Student: The target is a Rieske 2Fe-2S domain-containing protein from Burkholderiales: MAEAPYQDVADLSSLPPGAQLRVTLGATALLLCHEAATGQVWALKNSCPHAFQPFDGGVVSSGTIQCPKHGACFDLASGRATNRITARPITVYAVHIEGDRILVSTQPTVPTEELTQTRSS

The starting binder is a nanobody: QVQLVESGGGLVQAGDSLRLSCAASGRTSSIFEMGWFRQAPGKERERVASIDLGGGSTDYADSVKGRFTISRDNAKRTLYLQMNTLKPEDTAVYYCAAKGLDLTIYWGQGTQVTVSS

The two are predicted to dock like this:
């Protein structure tokens, strides 16, 4: 099965542990986040669904980012909201590190329930 | 460098529909997301609906889900908000917003929507 294409967006040295970096994926603004405690690098659309605000400076902990403006929290693996400030998810992207390059999938992870016609039980 | 002009507001009765329009001009090629926000007196401005211009995915506030529809005419650089089954609680100034790749947020001047019971 074909893998989604990945785009090289940054040098890992430009994103030290604990740092965040704005990048572009096609026509979309992203934020990269290097979580210091785990070493995980995360990618998300840089627009909070609550207020249109950027996520820059939002606290990243345990795979979760908190929007710095109003405190809405989101799981960075799935995009799901994790506290009750909003029910609306964020758009997240898979990240692969190859050598010193940060690669981001061009196919976003869609946390809203997919259109499935078989969910009546 | 991006200008947004809203139109279509007005005074209507509960249960009526309205369609808001937002004309975008200027350097619009850098815009990756657009949306509608509203602000009632004494309240903070809240997002009503948004659309990602790259993939076309949409998002709605829970209070309007199922009643409002955001859409865009790419050829005319126009954003729309179809508002059905309006309620008095929808009374607000409605603002068009656009977000550029440099993360600048551009705002329109707003259009008043008033829904009488």
């Amino acid at each position: 099965m074909a893998e989604a294409p990945y785009q090289d967006v940054a040098d890992l040295s430009s994103l030290p542990p604990g740092a965040q970096l704005r990048v572009t994926l096609g026509a979309t603004a992203l934020l990269l986040c290097h979580e210091a405690a785990t070493g995980q690098v995360w990618a998300l659309k840089n627009s909070c669904p609550h207020a249109f605000q950027p996520f820059d400076g939002g606290v990243v902990s345990s795979g979760t980012i908190q929007c710095p403006k109003h405190g809405a929290c989101f799981d960075l693996a799935s995009g799901r909201a994790t506290n009750r400030i909003t029910a609306r998810p964020i758009t997240v992207y898979a990240v692969h590190i190859e050598g010193d390059r940060i690669l981001v999938s061009t196919q976003p992870t869609v946390p809203t329930e997919e259109l499935t016609q078989t969910r009546s039980s | 460098q991006v200008q947004l002009v809203e139109s279509g507001g007005g005074l209507v009765q509960a249960g009526d529909s309205l369609r808001l329009s937002c004309a975008a001009s200027g350097r619009t090629s850098s815009i990756f997301e657009m949306g509608w926000f509203r602000q009632a007196p004494g309240k903070e401005r809240e997002r009503v609906a948004s659309i990602d211009l790259g993939g076309g995915s949409t998002d709605y506030a829970d209070s309007v889900k199922g009643r409002f529809t955001i859409s865009r005419d790419n050829a005319k650089r126009t954003l729309y908000l179809q508002m059905n089954t309006l309620k008095p609680e929808d009374t607000a100034v409605y603002y068009c917003a656009a977000k550029g790749l440099d993360l600048t947020i551009y705002w329109g001047q707003g259009t008043q929507v008033t829904v009488s019971s």

Where do they meet?

Tutor: The target's Phe52 is central, surrounded by binder residues Glu33, Phe37, Ser50, Ala97, Lys99 and Ile105. The binder's Glu33 and Asp52 form salt bridges with target Lys45, and its Asp59 with target Arg88. Numbering runs sequentially along each chain, without an antibody scheme. All structures and binding effects here come from computation rather than measurement.

Student: Does tryptophan in place of Leu103, with phenylalanine in place of Ile105, strengthen the binder's hold?

Tutor: No, predicted binding gets weaker. In the binder's CDR3, Leu103 rests against target Arg22, Asn46 and Pro54, and Ile105 against target Phe52. The larger rings may not fit, but the mutant has no reliable pose to inspect. The starting design remains the parent, the best so far, on which mutations are made.

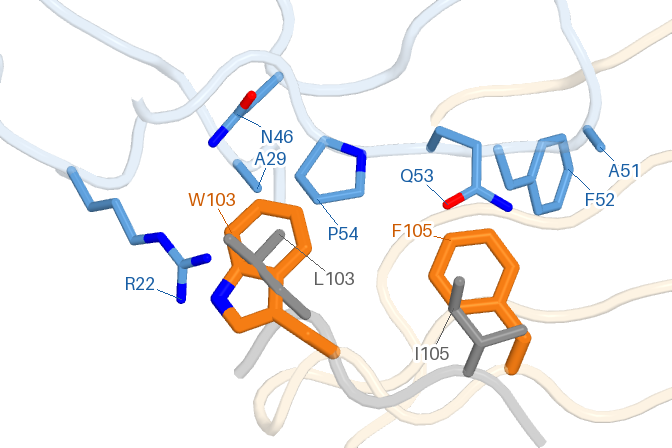
Tryptophan in place of Leu103 and phenylalanine in place of Ile105, with old side chains gray, new ones orange, and target residues including Arg22, Phe52 and Pro54 blue. These views use one predicted model apiece and draw its polar contacts as dashes; only those that persist from model to model count as bonds in the text.

Student: Is arginine in place of Ile105 likely to hurt the interaction?

Tutor: Yes, it is predicted to hurt. The mutant cannot be placed with confidence, but a charged group is probably a poor substitute for hydrocarbon beside the target's Phe52.

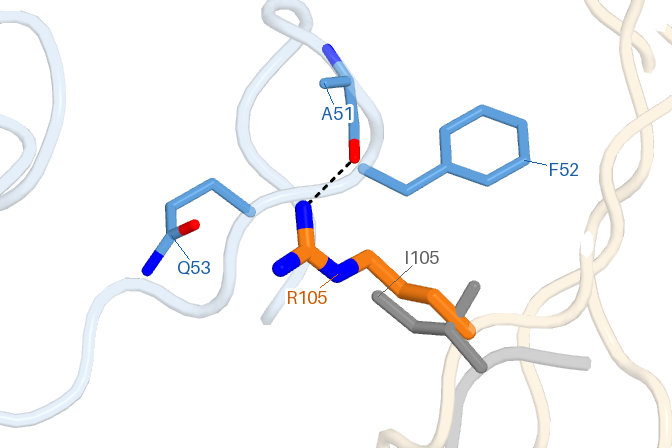
Arginine in place of Ile105, with target Ala51, Phe52 and Gln53.

Student: Is binding preserved with serine in place of Asp59 and phenylalanine in place of Leu101?

Tutor: No, modelled binding is reduced. Serine cannot keep CDR2's salt bridge to target Arg88, and phenylalanine may crowd target Thr28 and Ala29, where the CDR3 leucine sits. No dependable pose emerges, and either mutation could be responsible.

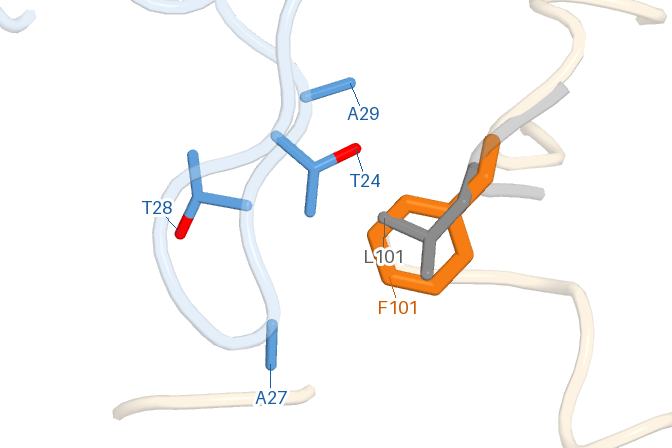
Phenylalanine in place of Leu101, with target Thr28 and Ala29.

Student: Is the mutant with tyrosine in place of Lys99 and valine in place of Ile105 going to bind worse?

Tutor: No, it is predicted to bind better, and becomes the parent. In CDR3, lysine hydrogen-bonds to the backbone of target Asn46 and Phe52. Tyrosine bonds to that of Asn46 and Gln53, keeps the packing on target Ser47 and Phe52, and extends it to Gln53. Valine still meets Phe52. The ring may cover this surface better, though the two mutations are not tested separately.

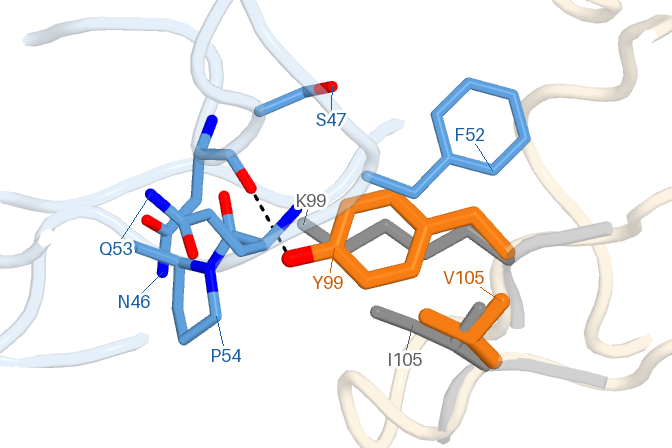
Tyrosine in place of Lys99 and valine in place of Ile105, with target Asn46, Phe52 and Gln53.

Student: Does arginine in place of Tyr99 strengthen binding?

Tutor: No, computed binding gets far weaker, and the pose is uncertain. Arginine can donate hydrogen bonds, but its flexible, charged chain probably cannot reproduce the ring's fit against target Ser47, Phe52 and Gln53.

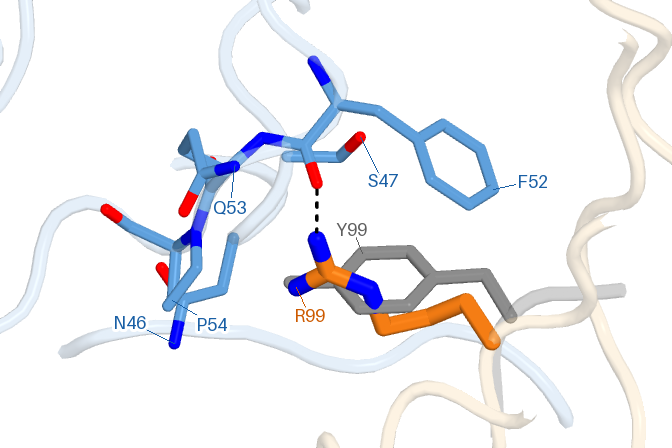
Arginine in place of Tyr99, with target Ser47, Phe52 and Gln53.

Student: Is proline in place of Leu101 likely to hurt?

Tutor: Yes, it is expected to hurt badly. Leucine lies against target Thr28 and Ala29, while the mutant finds no convincing placement. Proline reaches less far and restricts the backbone, so it may distort CDR3.

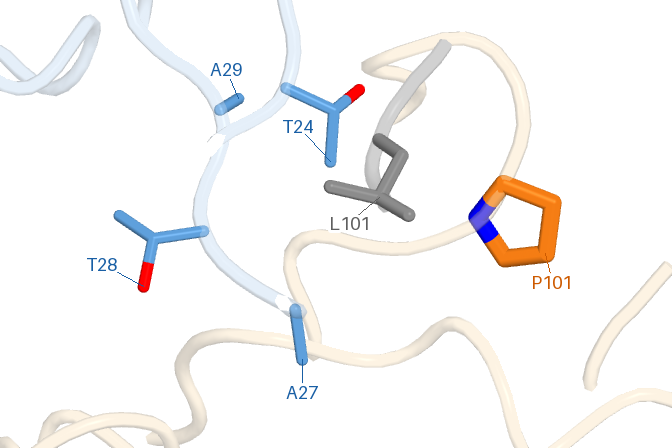
Proline in place of Leu101, laid onto the parent's pose, with target Thr28 and Ala29.

Student: Is binding preserved with threonine in place of Tyr99?

Tutor: No, it is predicted to fall. Threonine still touches target Phe52, but loses both backbone hydrogen bonds and the packing on target Ser47 and Gln53. Its hydroxyl presumably sits on too short a side chain to stand in for tyrosine's.

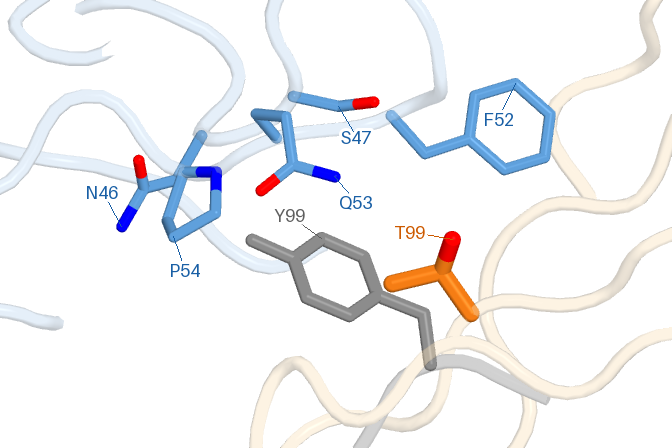
Threonine in place of Tyr99, with target Asn46, Phe52 and Gln53.

Student: Is the mutant with leucine in place of Gly55 going to bind worse?

Tutor: No, better in the prediction, so it is the new parent. This CDR2 glycine makes no lasting contact, whereas leucine reaches target Pro108. That nonpolar contact apparently outweighs the binder's Leu103 losing touch with target Asn46.

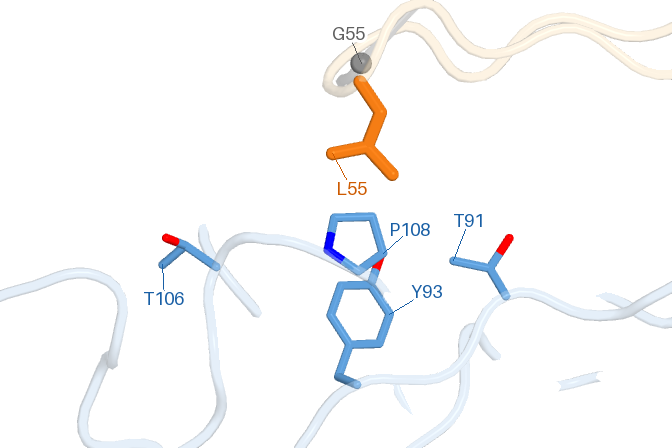
Leucine in place of Gly55, with target Tyr93 and Pro108.

Student: Does asparagine in place of Leu103 strengthen the hold?

Tutor: No, the modelled hold is much weaker. Leucine contacts target Arg22 and Pro54, while asparagine keeps only Pro54. A shorter, polar side chain probably packs poorly against the hydrocarbon parts of those residues.

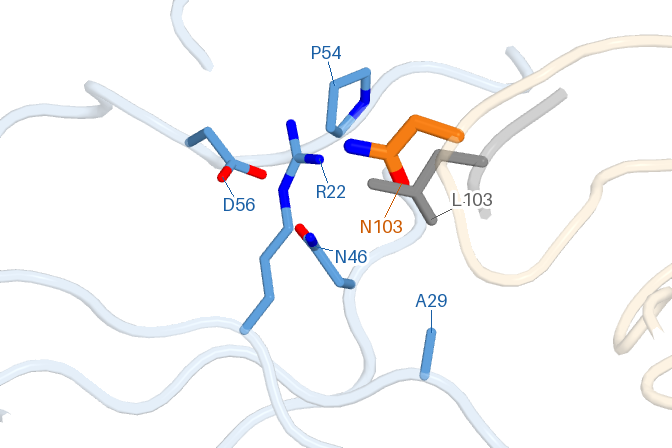
Asparagine in place of Leu103, with target Arg22 and Pro54.

Student: Are histidine in place of Asp52 and valine in place of Ala97 likely to hurt?

Tutor: Yes, the predicted loss is large. Histidine lacks the negative charge that pairs with target Lys45, and valine adds bulk where alanine meets target Phe52. Either could explain it, and there is no trustworthy pose to consult.

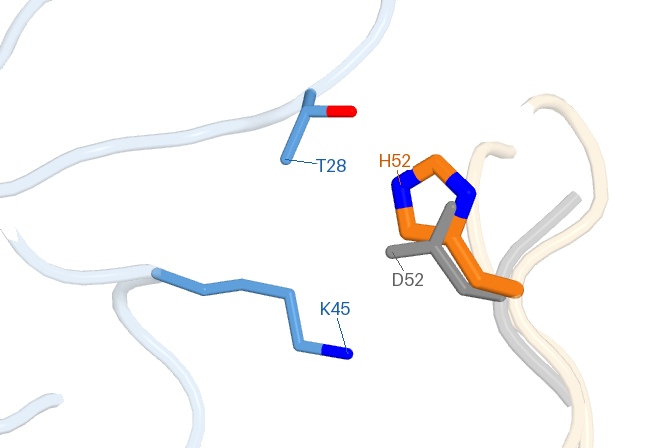
Histidine in place of Asp52, laid onto the parent's pose, with target Thr28 and Lys45.

Student: Is binding preserved with aspartate in place of Leu55 and lysine in place of Tyr99?

Tutor: No, computed binding is greatly reduced, with no settled pose. Charged side chains replace both the leucine on target Pro108 and the ring on target Ser47 and Phe52, plausibly spoiling the packing at both places.

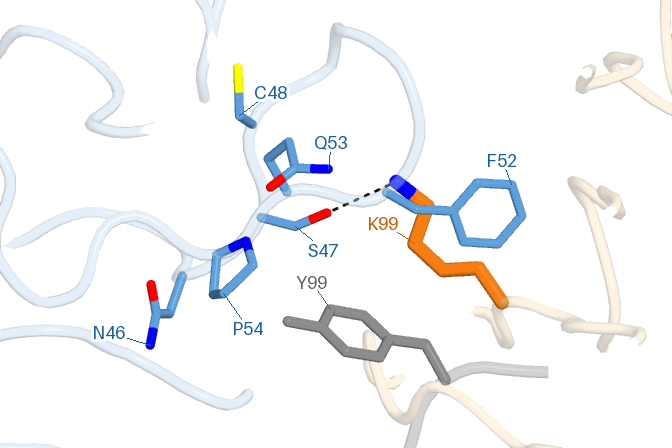
Lysine in place of Tyr99, with target Asn46, Ser47 and Phe52.

Student: Will glutamine in place of Leu55, with leucine in place of Ala97, make binding worse?

Tutor: Yes, far worse by prediction. Glutamine is a more polar partner for target Pro108, and leucine may crowd target Phe52 where alanine fits. With the mutant's placement unresolved, both are inferences.

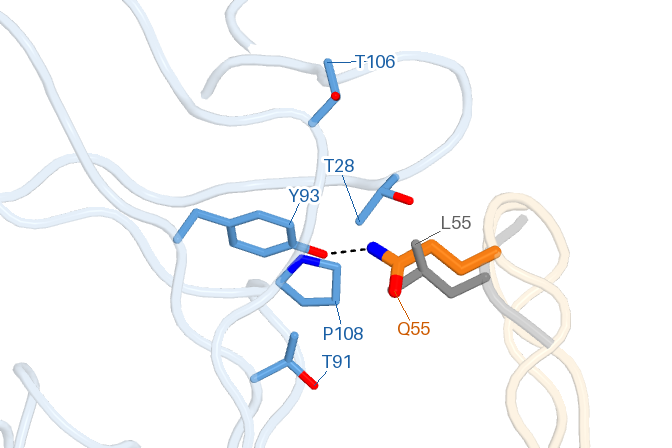
Glutamine in place of Leu55, with target Tyr93 and Pro108.

Student: Does valine in place of Gly54 strengthen binding?

Tutor: Yes, it strengthens predicted binding, and this mutant becomes the parent. Glycine has no consistent partner, while valine rests on target Ala27. CDR2 seems to profit from another small hydrophobic contact.

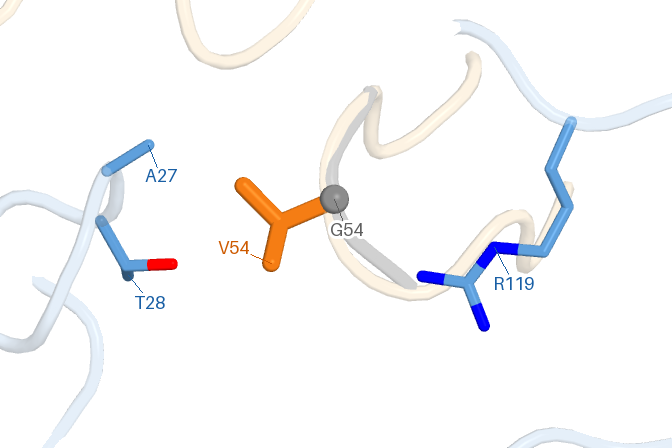
Valine in place of Gly54, with the old binder laid onto the new pose and target Ala27 and Thr28 shown.

Student: Are threonine in place of Leu55 and phenylalanine in place of Tyr99 likely to hurt?

Tutor: Yes, they are expected to hurt greatly. Threonine loses the contact with target Pro108. Phenylalanine keeps the ring's packing and adds target Pro54, but has no hydroxyl and loses the hydrogen bond to the target's Asn46 backbone. The binder's Phe32 also gains target Ser47. The gains apparently cannot cover the losses, though which loss matters more is unclear.

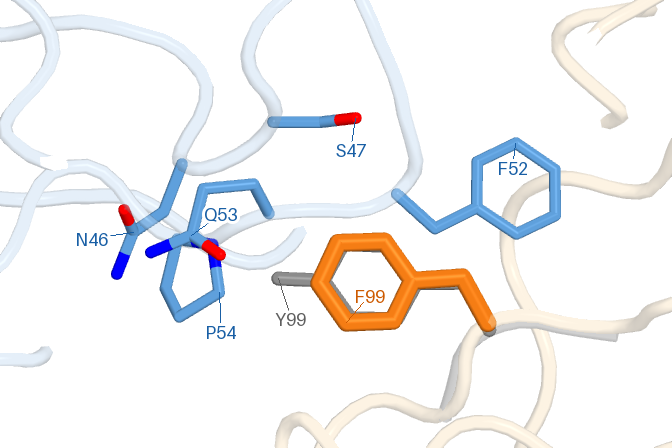
Phenylalanine in place of Tyr99, with target Asn46, Phe52 and Pro54.

Student: Is binding preserved with proline in place of Ala98?

Tutor: No, modelled binding drops sharply. Alanine only grazes target Phe52, so losing that touch explains little. The binder also shifts on the target, suggesting that proline disturbs the backbone leading into its Tyr99.

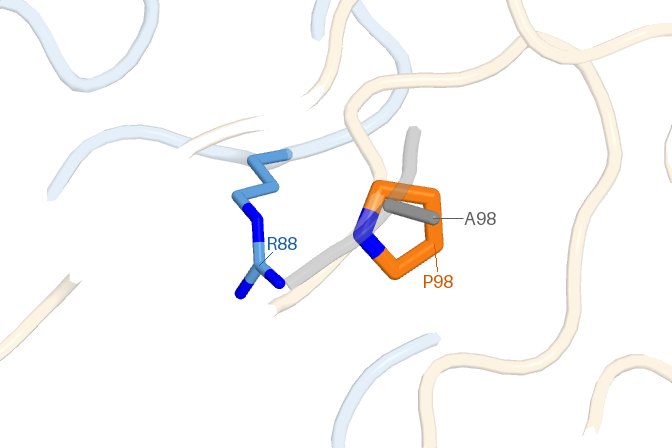
Proline in place of Ala98, with the old binder laid onto the new pose and target Arg88 shown.

Student: Is the mutant with tyrosine in place of Gly35 and glutamine in place of Ser57 going to bind worse?

Tutor: Yes, it is predicted to be far worse. CDR1's Gly35 just brushes target Phe52, and CDR2's Ser57 has no stable contact. Tyrosine may fill the space Phe52 needs, but no clear pose emerges and glutamine could contribute.

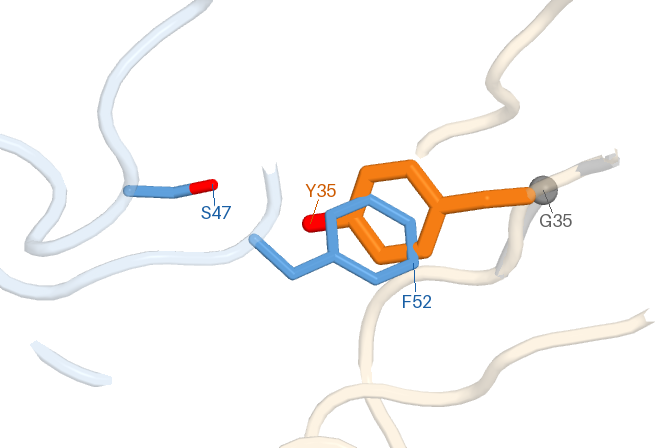
Tyrosine in place of Gly35, laid onto the parent's pose, with target Ser47 and Phe52.

Student: Which design comes out best overall?

Tutor: The one carrying Val54, Leu55, Tyr99 and Val105. It is predicted to bind far better than the start, with a confidently modelled interface: QVQLVESGGGLVQAGDSLRLSCAASGRTSSIFEMGWFRQAPGKERERVASIDLVLGSTDYADSVKGRFTISRDNAKRTLYLQMNTLKPEDTAVYYCAAYGLDLTVYWGQGTQVTVSS

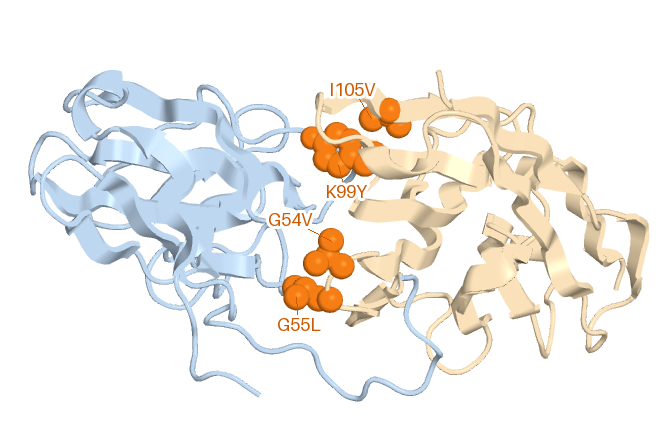
The final complex, with the target pale blue, the binder pale orange and side chains that differ from the start as orange spheres.

Student: What does this target want from a binder?

Tutor: The predictions favor a snug pocket for target Phe52, lined by the binder's Phe37, small residues at 35, 50 and 97, and an aliphatic side chain at 105. Binder position 99 does best with tyrosine, which combines ring packing with a hydrogen bond to the target's Asn46 backbone.

Around that core, they favor the binder's Leu101 and Leu103, plus Val54 and Leu55 to reach target Ala27 and Pro108. The best design also keeps acids at 33 and 52 for target Lys45, and at 59 for target Arg88, although none is tested alone.

They disfavor proline at binder positions 98 and 101, arginine at 99 or 105, and short polar residues at 99 or 103. Extra bulk at 35 or 97 and polar residues at 55 also look unfavorable, though that evidence comes only from paired mutations.